# Interface substitutions in a nanobody designed against an acyl carrier protein

The target is an acyl carrier protein from Actinomycetes.

Target sequence: MTIETPTGDSFVDQVSFTIDDLRNLLRDAVGVEDGVDLDGRIEDVPFGDLGYDSLALIEMASHLKRTSGIVIPDDAAAELSSPRAAVEIINAHLADRDRSE

Starting nanobody sequence, numbered sequentially: QVQLVESGGGLVQAGGSLRLSCAASRRPDGTADFAWFRQAPGKEREFVAKIRWDFGSTTYGDSVKGRFTISRDKGKNTVYLQMDSLKPEDTAVYYCAARTYSSRRTGEEGFDYWGQGTQVTVSS

A model of the two together, with the target as the first chain:
Amino acid sequence: MTIETPTGDSFVDQVSFTIDDLRNLLRDAVGVEDGVDLDGRIEDVPFGDLGYDSLALIEMASHLKRTSGIVIPDDAAAELSSPRAAVEIINAHLADRDRSE
Amino acid sequence: QVQLVESGGGLVQAGGSLRLSCAASRRPDGTADFAWFRQAPGKEREFVAKIRWDFGSTTYGDSVKGRFTISRDKGKNTVYLQMDSLKPEDTAVYYCAARTYSSRRTGEEGFDYWGQGTQVTVSS
């Protein structure tokens, strides 16, 4: 196992979708319900407890596709249970773009 | 065609401020990040700051944290770098760059779109 130490230009890791990106995606696509602190510890909180129902998650996925070109397949979308799950699923599909080939 | 054009460089005294702009003629499809890099004479190009275009999340190089602020105006397809508390070691050519979600490489090699650069000179 090799431990890599970052250098100056290695602050630019391979592109990824982060929890902060998800926070902003939710704000932009759906909004934030009163009393919910998206900047808090949300990673393992079910989306329903954050005020996001299945329609909200469909809106989020549609917004993501329109703005970033990232496509979440329907079978993966059923597993969007929490922010952590969403971040993992989105990262698994960064290369699954809205194809025009 | 995607073209990135930097502006706002110039000569400024230490402790001063400059604001750089990077205007994109259009954004590449699937744009993930815009970033600023800099290169001083005889040195390797150095990461300065990046912004996630769609969502506004930012990352900064250690040497500029707390002094530089990257931002964007989505309506103008423009990225900014506000540089405060400038030091002589900030003297460099500053480059704007962009990458897409399809990029698989790290560092500057992950950026496929580059501007021509703008000179910033900080005198003591």

Every structure and binding outcome described here is a computational prediction rather than a measurement.

## 1. Lys50Ile + Asp54Glu + Phe55Tyr

The first candidate alters the binder's second complementarity-determining region (CDR2). Lys50 has no steady target contact, Asp54 hydrogen-bonds to target Ser68, and Phe55 lies against target Phe17, Asp21, Asn24 and Leu25, with a backbone hydrogen bond to Asn24. Carrying all three substitutions, the binder is predicted to bind better than the starting design. It becomes the reference, the best design so far, on which further candidates are built and judged.

Ile50 now meets target Phe11, a plausible hydrophobic gain. Glu54 trades the Ser68 bond for contact with target Thr67, close to the like charge of target Asp28. Tyr55 retains the aromatic packing without the backbone bond. No substitution can be credited individually.

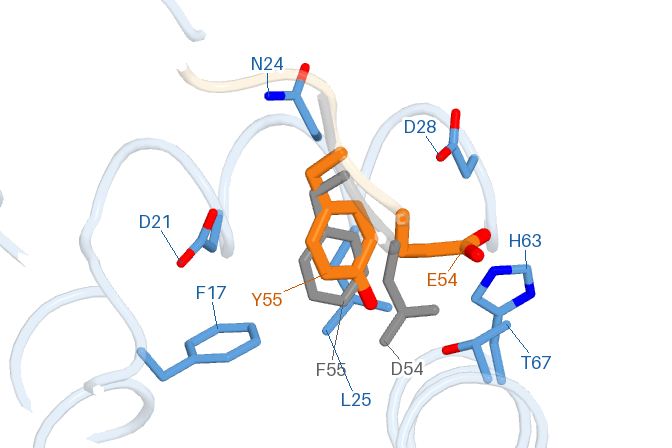
Phe55Tyr and Asp54Glu near target Phe17, Asp21, Asn24, Leu25, Asp28 and Thr67, with old side chains gray, new ones orange and target residues blue. Each close-up shows one of several predicted models, with close polar atoms joined by dashes; the discussion ignores those that don't recur across predictions.

## 2. Arg52Asn + Tyr55Arg

In CDR2, Arg52 forms a salt bridge with target Asp21, hydrogen-bonds to the backbone of target Ser16 and touches target Phe11. Tyr55 covers the adjoining helical surface. Predicted binding after Arg52Asn + Tyr55Arg is much weaker than for the reference.

No reliable pose emerges. Neutral asparagine cannot form the salt bridge, and arginine lacks tyrosine's ring, so either change could be responsible.

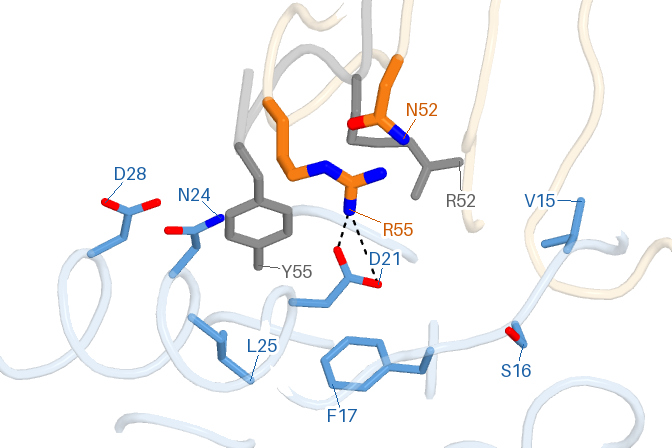
Tyr55Arg and Arg52Asn beside target Ser16, Phe17, Asp21, Asn24 and Leu25.

## 3. Tyr55Ser

Here Tyr55Ser is examined, removing the ring that rests on target Phe17, Asp21, Asn24 and Leu25. Modelled binding is greatly diminished by it.

The binder cannot be placed with confidence. Serine keeps a hydroxyl but little else, which suggests that tyrosine's broad ring is what suits this surface.

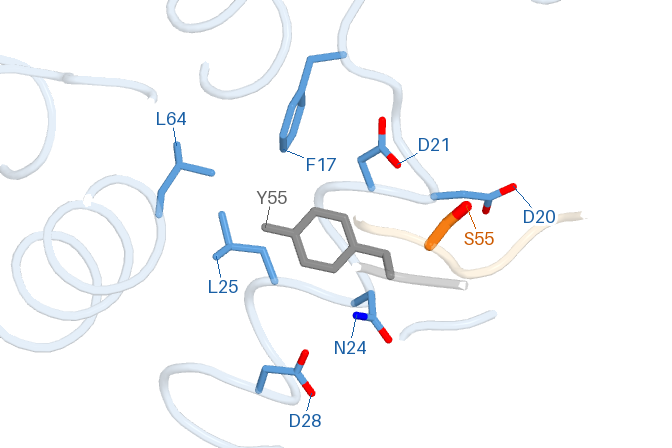
Tyr55Ser with target Phe17, Asp21, Asn24 and Leu25.

## 4. Arg99Leu

Arg99, in CDR3, hydrogen-bonds to the target backbone at Phe11 and Val12 and leans on target Val15. Carrying Arg99Leu, the binder is expected to bind far worse than the reference.

Its pose is uncertain. Leucine could offer hydrophobic contact to a valine, but its side chain donates no hydrogen bonds, which the backbone of this target loop probably requires.

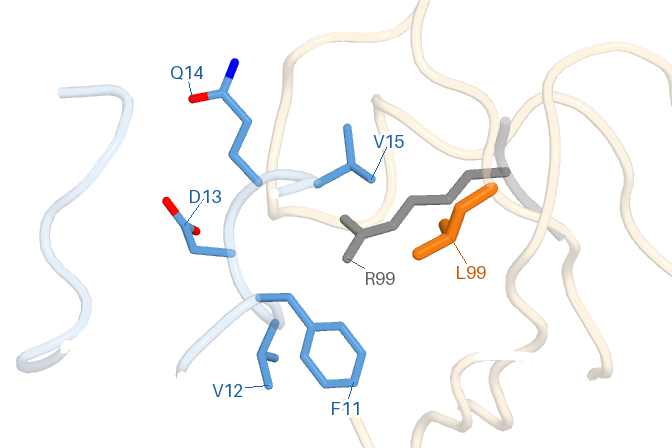
Arg99Leu laid onto the earlier design's pose, beside target residues Phe11 to Val15.

## 5. Arg99Val + Arg104Met

This candidate again replaces the arginine that holds the target loop, along with CDR3 Arg104, which makes a backbone hydrogen bond to target Gln14. Computed binding after the pair is much weaker.

No dependable complex is obtained. Valine shares leucine's lack of side-chain donors, so position 99 may account for the loss, although the effect of Met104 cannot be separated.

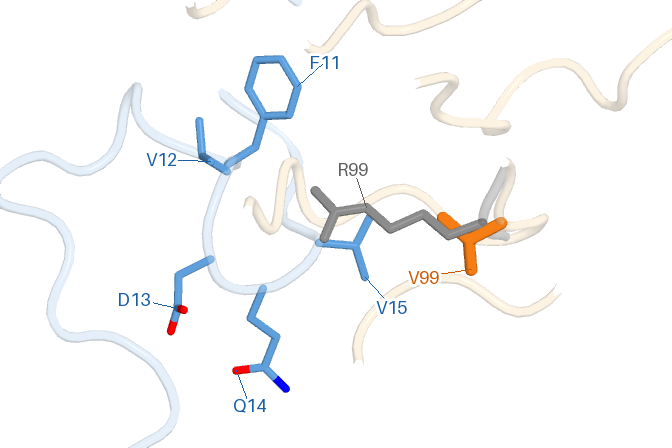
Arg99Val superimposed on the earlier design's pose, with target residues Phe11 to Val15.

## 6. Arg52Lys

Here Arg52Lys is examined, conserving the positive charge of the residue that contacts target Phe11, Ser16 and Asp21. Predicted binding is sharply diminished by it.

Lys52 preserves the salt bridge and the Ser16 hydrogen bond. However, neither it nor binder Ile50 now reaches target Phe11, and binder Arg99 loses its bonds to the target backbone. New framework contacts with target Ser10 and Val12 appear, while binder Asp62 approaches the like charge of target Asp9. Charge alone seems insufficient, and arginine's flat guanidinium group may help organize the neighbouring contacts.

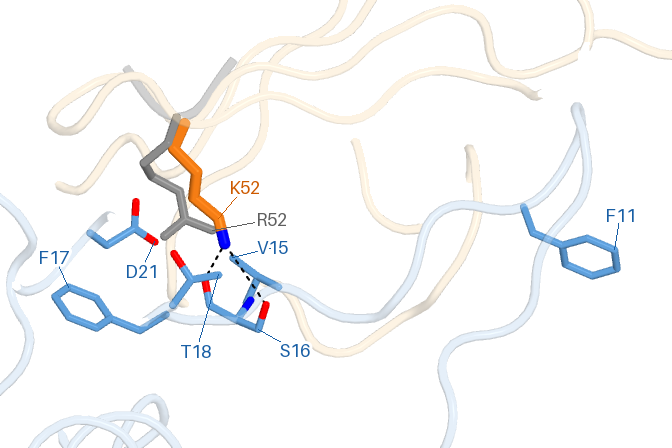
Arg52Lys among target Phe11, Val15, Ser16 and Asp21.

## 7. Tyr101Trp

In CDR3, Tyr101 sits against a largely hydrophobic patch formed by target Val15, Ser68, Ile70 and Leu94. Carrying Tyr101Trp, the binder is predicted to bind better than the reference, and replaces it.

Trp101 keeps those contacts, extends to target Phe17 and hydrogen-bonds to target Ser68. The larger indole probably fills the patch more completely while offering a donor to its polar edge.

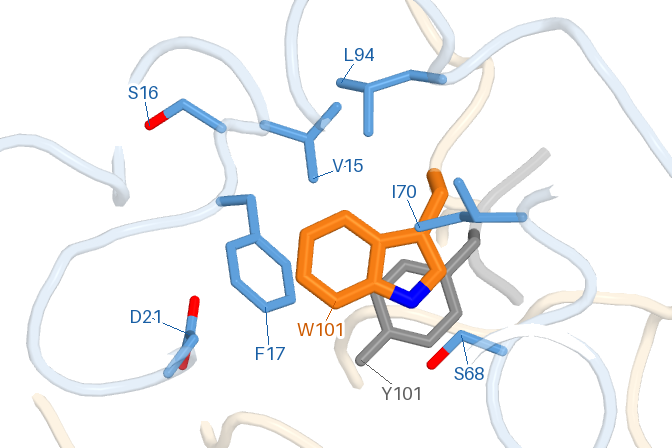
Tyr101Trp with target Val15, Phe17, Ser68, Ile70 and Leu94.

## 8. Gly107Arg

Gly107, in CDR3, is hydrogen-bonded backbone to backbone with target Asp13. Modelled binding after Gly107Arg is much weaker than for the new reference.

The binder shifts, Arg107 finds no stable partner, and the bond between binder Arg104 and target Gln14 disappears. Added contacts with target Val12 and Ser16 apparently do not compensate. A side chain here may prevent the two backbones from approaching closely.

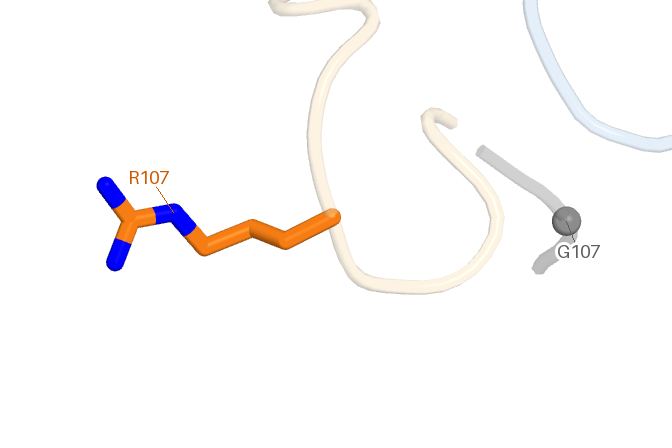
Gly107Arg with the old binder laid onto the new pose and no target residue near enough to draw.

## 9. Tyr55Met + Thr106Asp + Gly107His

Here three substitutions are examined together. In the current reference, Tyr55 touches target Asp21, Asn24 and Leu25, CDR3 Thr106 touches target Asp13 and Gln14, and Gly107 bonds to Asp13. Computed binding is greatly diminished by the combination.

The pose is unresolved. Loss of the ring, a negative charge beside target Asp13 and added bulk at the glycine are all plausible causes.

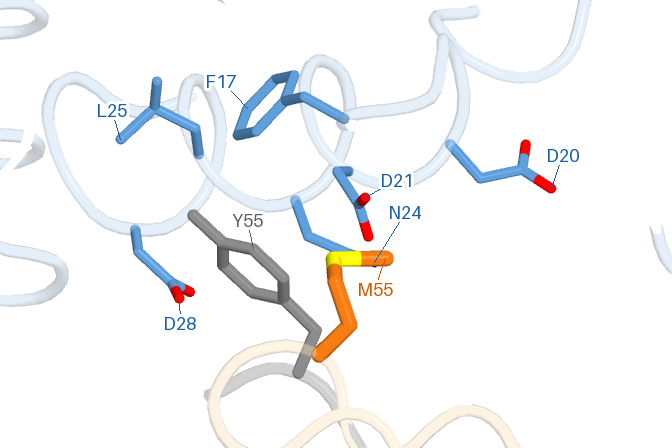
Tyr55Met placed on the earlier design's pose, near target Asp21, Asn24 and Leu25.

## 10. Gly107Leu

The glycine paired with the backbone of target Asp13 now receives an uncharged side chain. Carrying Gly107Leu, the binder is expected to bind worse than the reference.

As with arginine, the pose moves, the new residue has no steady contact, and binder Arg104 loses its bond to target Gln14, although binder Ile50 gains target Val12. Such similar rearrangements point to size or backbone geometry more than charge.

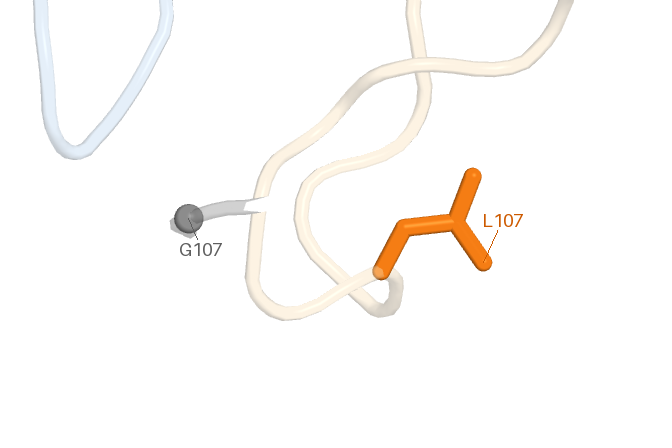
Gly107Leu with the old binder superimposed on the new pose and no target residue within drawing distance.

## 11. Gly107Pro + Glu109Lys

Both positions lie in CDR3, where Gly107 bonds to target Asp13 and Glu109 has no persistent target contact. Predicted binding after Gly107Pro + Glu109Lys is much weaker.

No trustworthy pose results. Proline constrains the backbone and lacks an amide hydrogen, either of which could disrupt the pairing. The charge reversal's contribution is unknown.

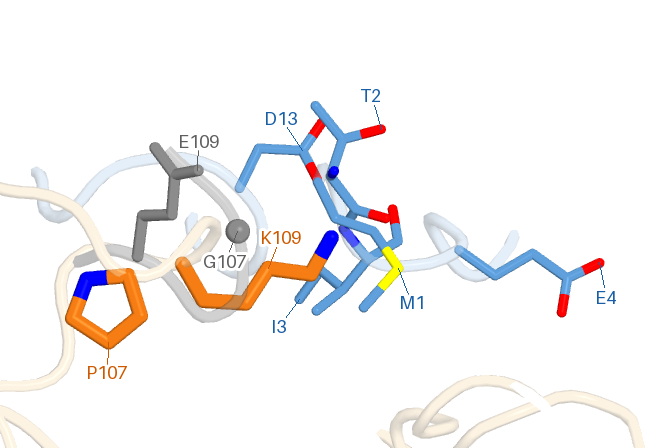
Gly107Pro and Glu109Lys laid onto the earlier design's pose, with target Met1 to Glu4 and Asp13.

## 12. Ala32Leu + Tyr55Arg + Gly107Ser

Here a substitution of CDR1 Ala32, which only grazes target Val15, is examined alongside changes to the tyrosine on the target helix and the glycine at target Asp13. Modelled binding is severely diminished.

Contacts cannot be assigned reliably. Positions 55 and 107 are each sensitive on their own, so the result says little about Leu32.

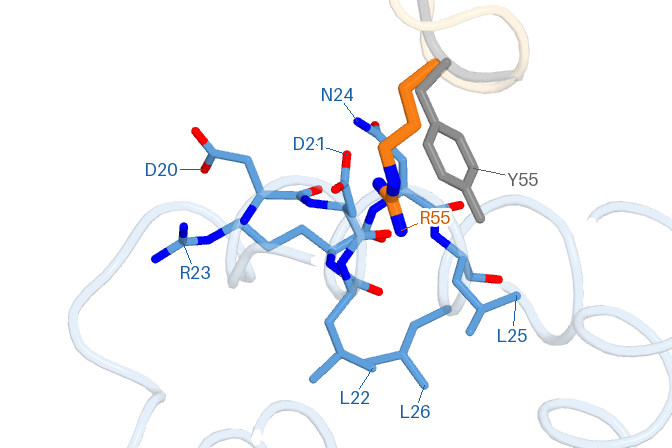
Tyr55Arg superimposed on the earlier design's pose, along target residues Asp20 to Leu26.

## 13. Arg52Thr + Gly107Pro

Binder Arg52 engages target Phe11, Ser16 and Asp21, while Gly107 pairs with target Asp13. Carrying Arg52Thr + Gly107Pro, the binder is predicted to bind far worse than the reference.

Its placement is uncertain. Threonine is short and uncharged, and proline stiffens the loop, so the candidate may lose anchors in both CDR2 and CDR3.

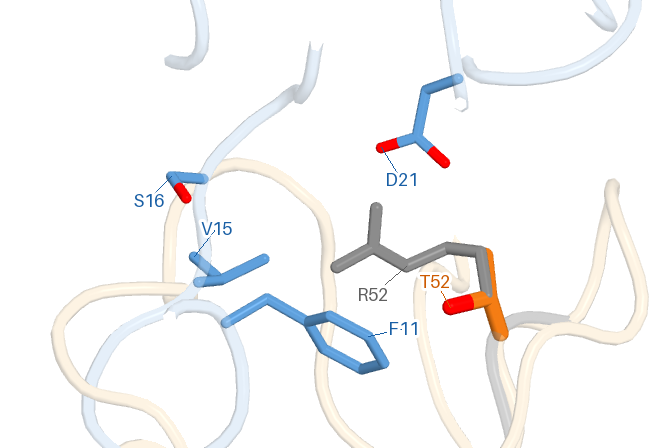
Arg52Thr placed on the earlier design's pose, with target Phe11, Val15, Ser16 and Asp21.

## 14. Ser102Pro

Ser102, in CDR3, makes only glancing contact with target Leu94, Ala95 and Arg97. Computed binding after Ser102Pro is much weaker.

No convincing pose is found, and such marginal contacts hardly explain the loss. Proline may instead forbid the backbone conformation that positions the binder's adjacent Trp101.

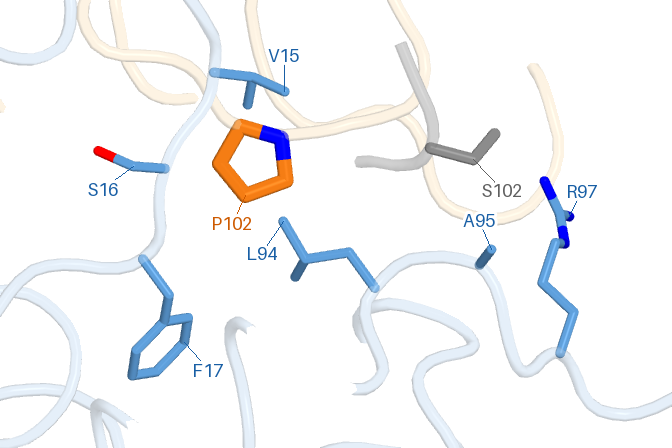
Ser102Pro laid onto the earlier design's pose, near target Leu94, Ala95 and Arg97.

## 15. Asp29Glu + Arg52Asn

Here Asp29Glu + Arg52Asn is examined. CDR1 Asp29 makes a backbone hydrogen bond to target Arg97, and Arg52 supplies the salt bridge to target Asp21. Predicted binding is greatly diminished by the pair.

The complex is poorly defined. Removing the arginine is the likelier cause, given the result with lysine, but the conservative CDR1 change is not tested alone.

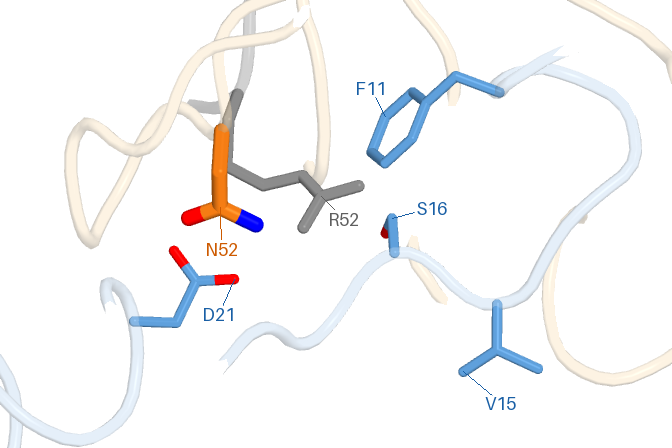
Arg52Asn beside target Phe11, Val15, Ser16 and Asp21.

## 16. Asp29Asn + Tyr55Gln

This candidate neutralizes Asp29, the binder's contact with target Arg97, and replaces the ring lying on target Asp21, Asn24 and Leu25. Binding after these substitutions is expected to be much weaker.

There is no reliable pose to inspect. A flexible, polar glutamine is probably a poor substitute for an aromatic face, though Asn29 may also contribute.

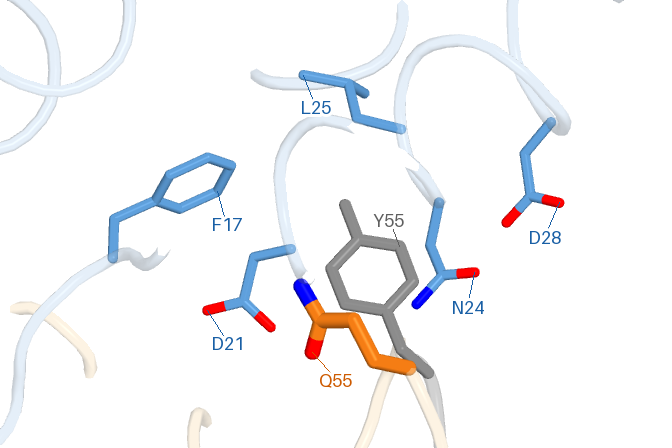
Tyr55Gln superimposed on the earlier design's pose, with target Asp21, Asn24 and Leu25.

## 17. Tyr55Leu

An aliphatic side chain now replaces the tyrosine against target Asp21, Asn24 and Leu25. Carrying Tyr55Leu, the binder is predicted to bind far worse than the reference.

Yet Leu55 retains these contacts, reaches target Phe17 and makes a backbone hydrogen bond to Asn24. Binder Ser57 also bonds to target Asp21, and binder Glu54 no longer lies close to target Asp28. The contacts do not explain the outcome, although a preference for a flat aromatic ring would fit every variant at this position.

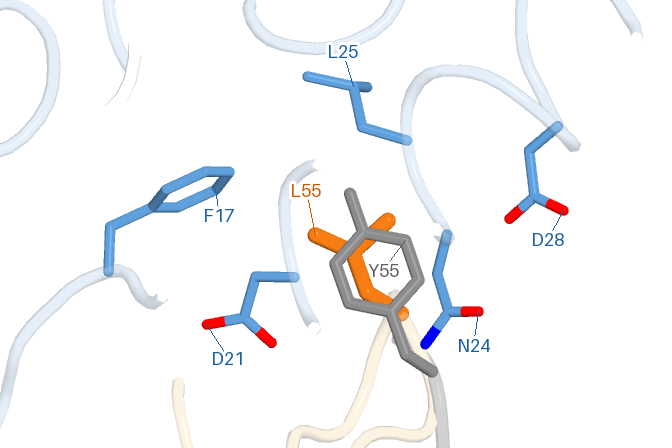
Tyr55Leu among target Phe17, Asp21, Asn24, Leu25 and Asp28.

## 18. Ile50Leu + Ser102Gly

In CDR2, Ile50 rests on target Phe11, while CDR3 Ser102 brushes target Leu94, Ala95 and Arg97. Modelled binding after Ile50Leu + Ser102Gly is stronger, and this candidate becomes the reference.

The new residues make only faint contact, Leu50 with target Val12 and Gly102 with target Leu94. The pose shifts, however: framework Phe47 gains target Ser10, binder Thr106 gains target Phe11, and binder Arg99 bonds to the target backbone at Asp13 instead of Phe11. The benefit may come from this reseating, perhaps eased by glycine's flexibility, but neither substitution is isolated.

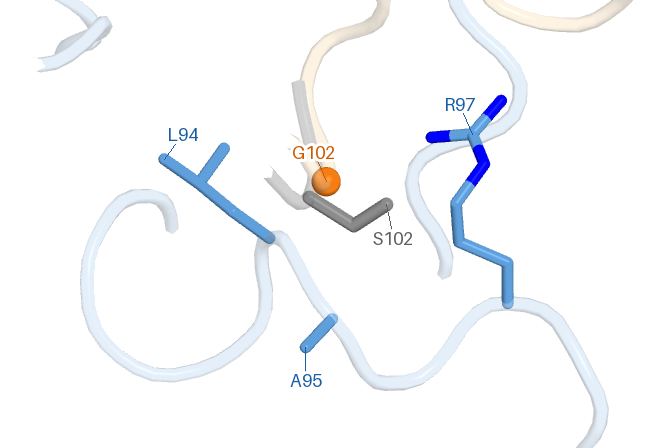
Ser102Gly with target Leu94, Ala95 and Arg97.

## 19. Arg99Asp

Here Arg99Asp is examined, reversing the charge of the residue that bonds to the backbone of target Asp13 and touches target Val15. Computed binding is greatly diminished by it, and the reference stands.

No pose is predicted with confidence. Aspartate, like leucine and valine, cannot replace arginine's hydrogen-bond donors, and it may also be repelled by target Asp13.

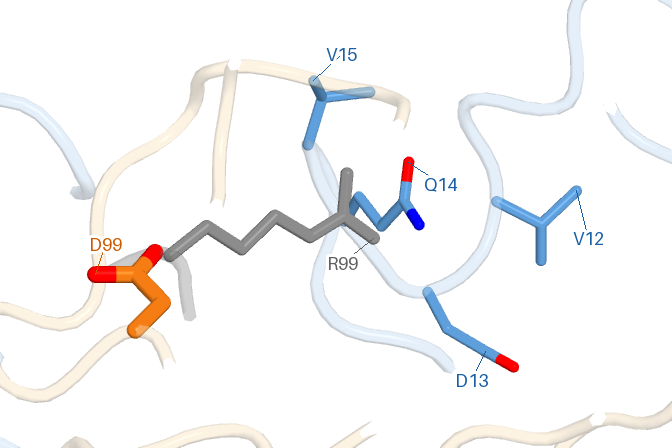
Arg99Asp beside target Val12, Asp13, Gln14 and Val15.

## The final design and the target's preferences

Candidate 18 is the best design overall and is predicted to bind far better than the starting nanobody, with a confidently modelled interface. Relative to the start, it carries Lys50Leu + Asp54Glu + Phe55Tyr + Tyr101Trp + Ser102Gly.

Final sequence: QVQLVESGGGLVQAGGSLRLSCAASRRPDGTADFAWFRQAPGKEREFVALIRWEYGSTTYGDSVKGRFTISRDKGKNTVYLQMDSLKPEDTAVYYCAARTWGSRRTGEEGFDYWGQGTQVTVSS

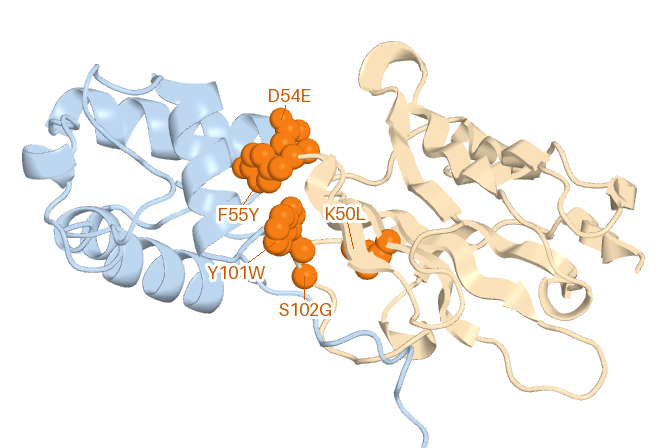
The whole final complex, with the target pale blue, the binder pale orange and side chains that differ from the start shown as orange spheres.

The predictions favor an interface carried by aromatic residues at binder positions 55 and 101 and arginines at 52 and 99. Tryptophan at 101, the only improvement traced to a single substitution, covers target Val15, Phe17, Ile70 and Leu94 and hydrogen-bonds to target Ser68. Tyrosine at 55 lies on the target helix at Asp21, Asn24 and Leu25, although its advantage over phenylalanine is not established. Arg52 links target Asp21 and the Ser16 backbone, a role in which even lysine falls short, while Arg99 holds the target loop backbone around Asp13.

Around these anchors, the models favor glycine at binder position 107, whose backbone pairs with target Val12 in the final complex, and leucine at 50 combined with glycine at 102. Binder Glu54 and Asp62 remain near the like charges of target Asp28 and Asp9, respectively, and their retention does not show that they help. The changes the predictions advise against are replacing either anchoring arginine, placing a non-aromatic residue at 55, adding a side chain at 107 and introducing proline at 102.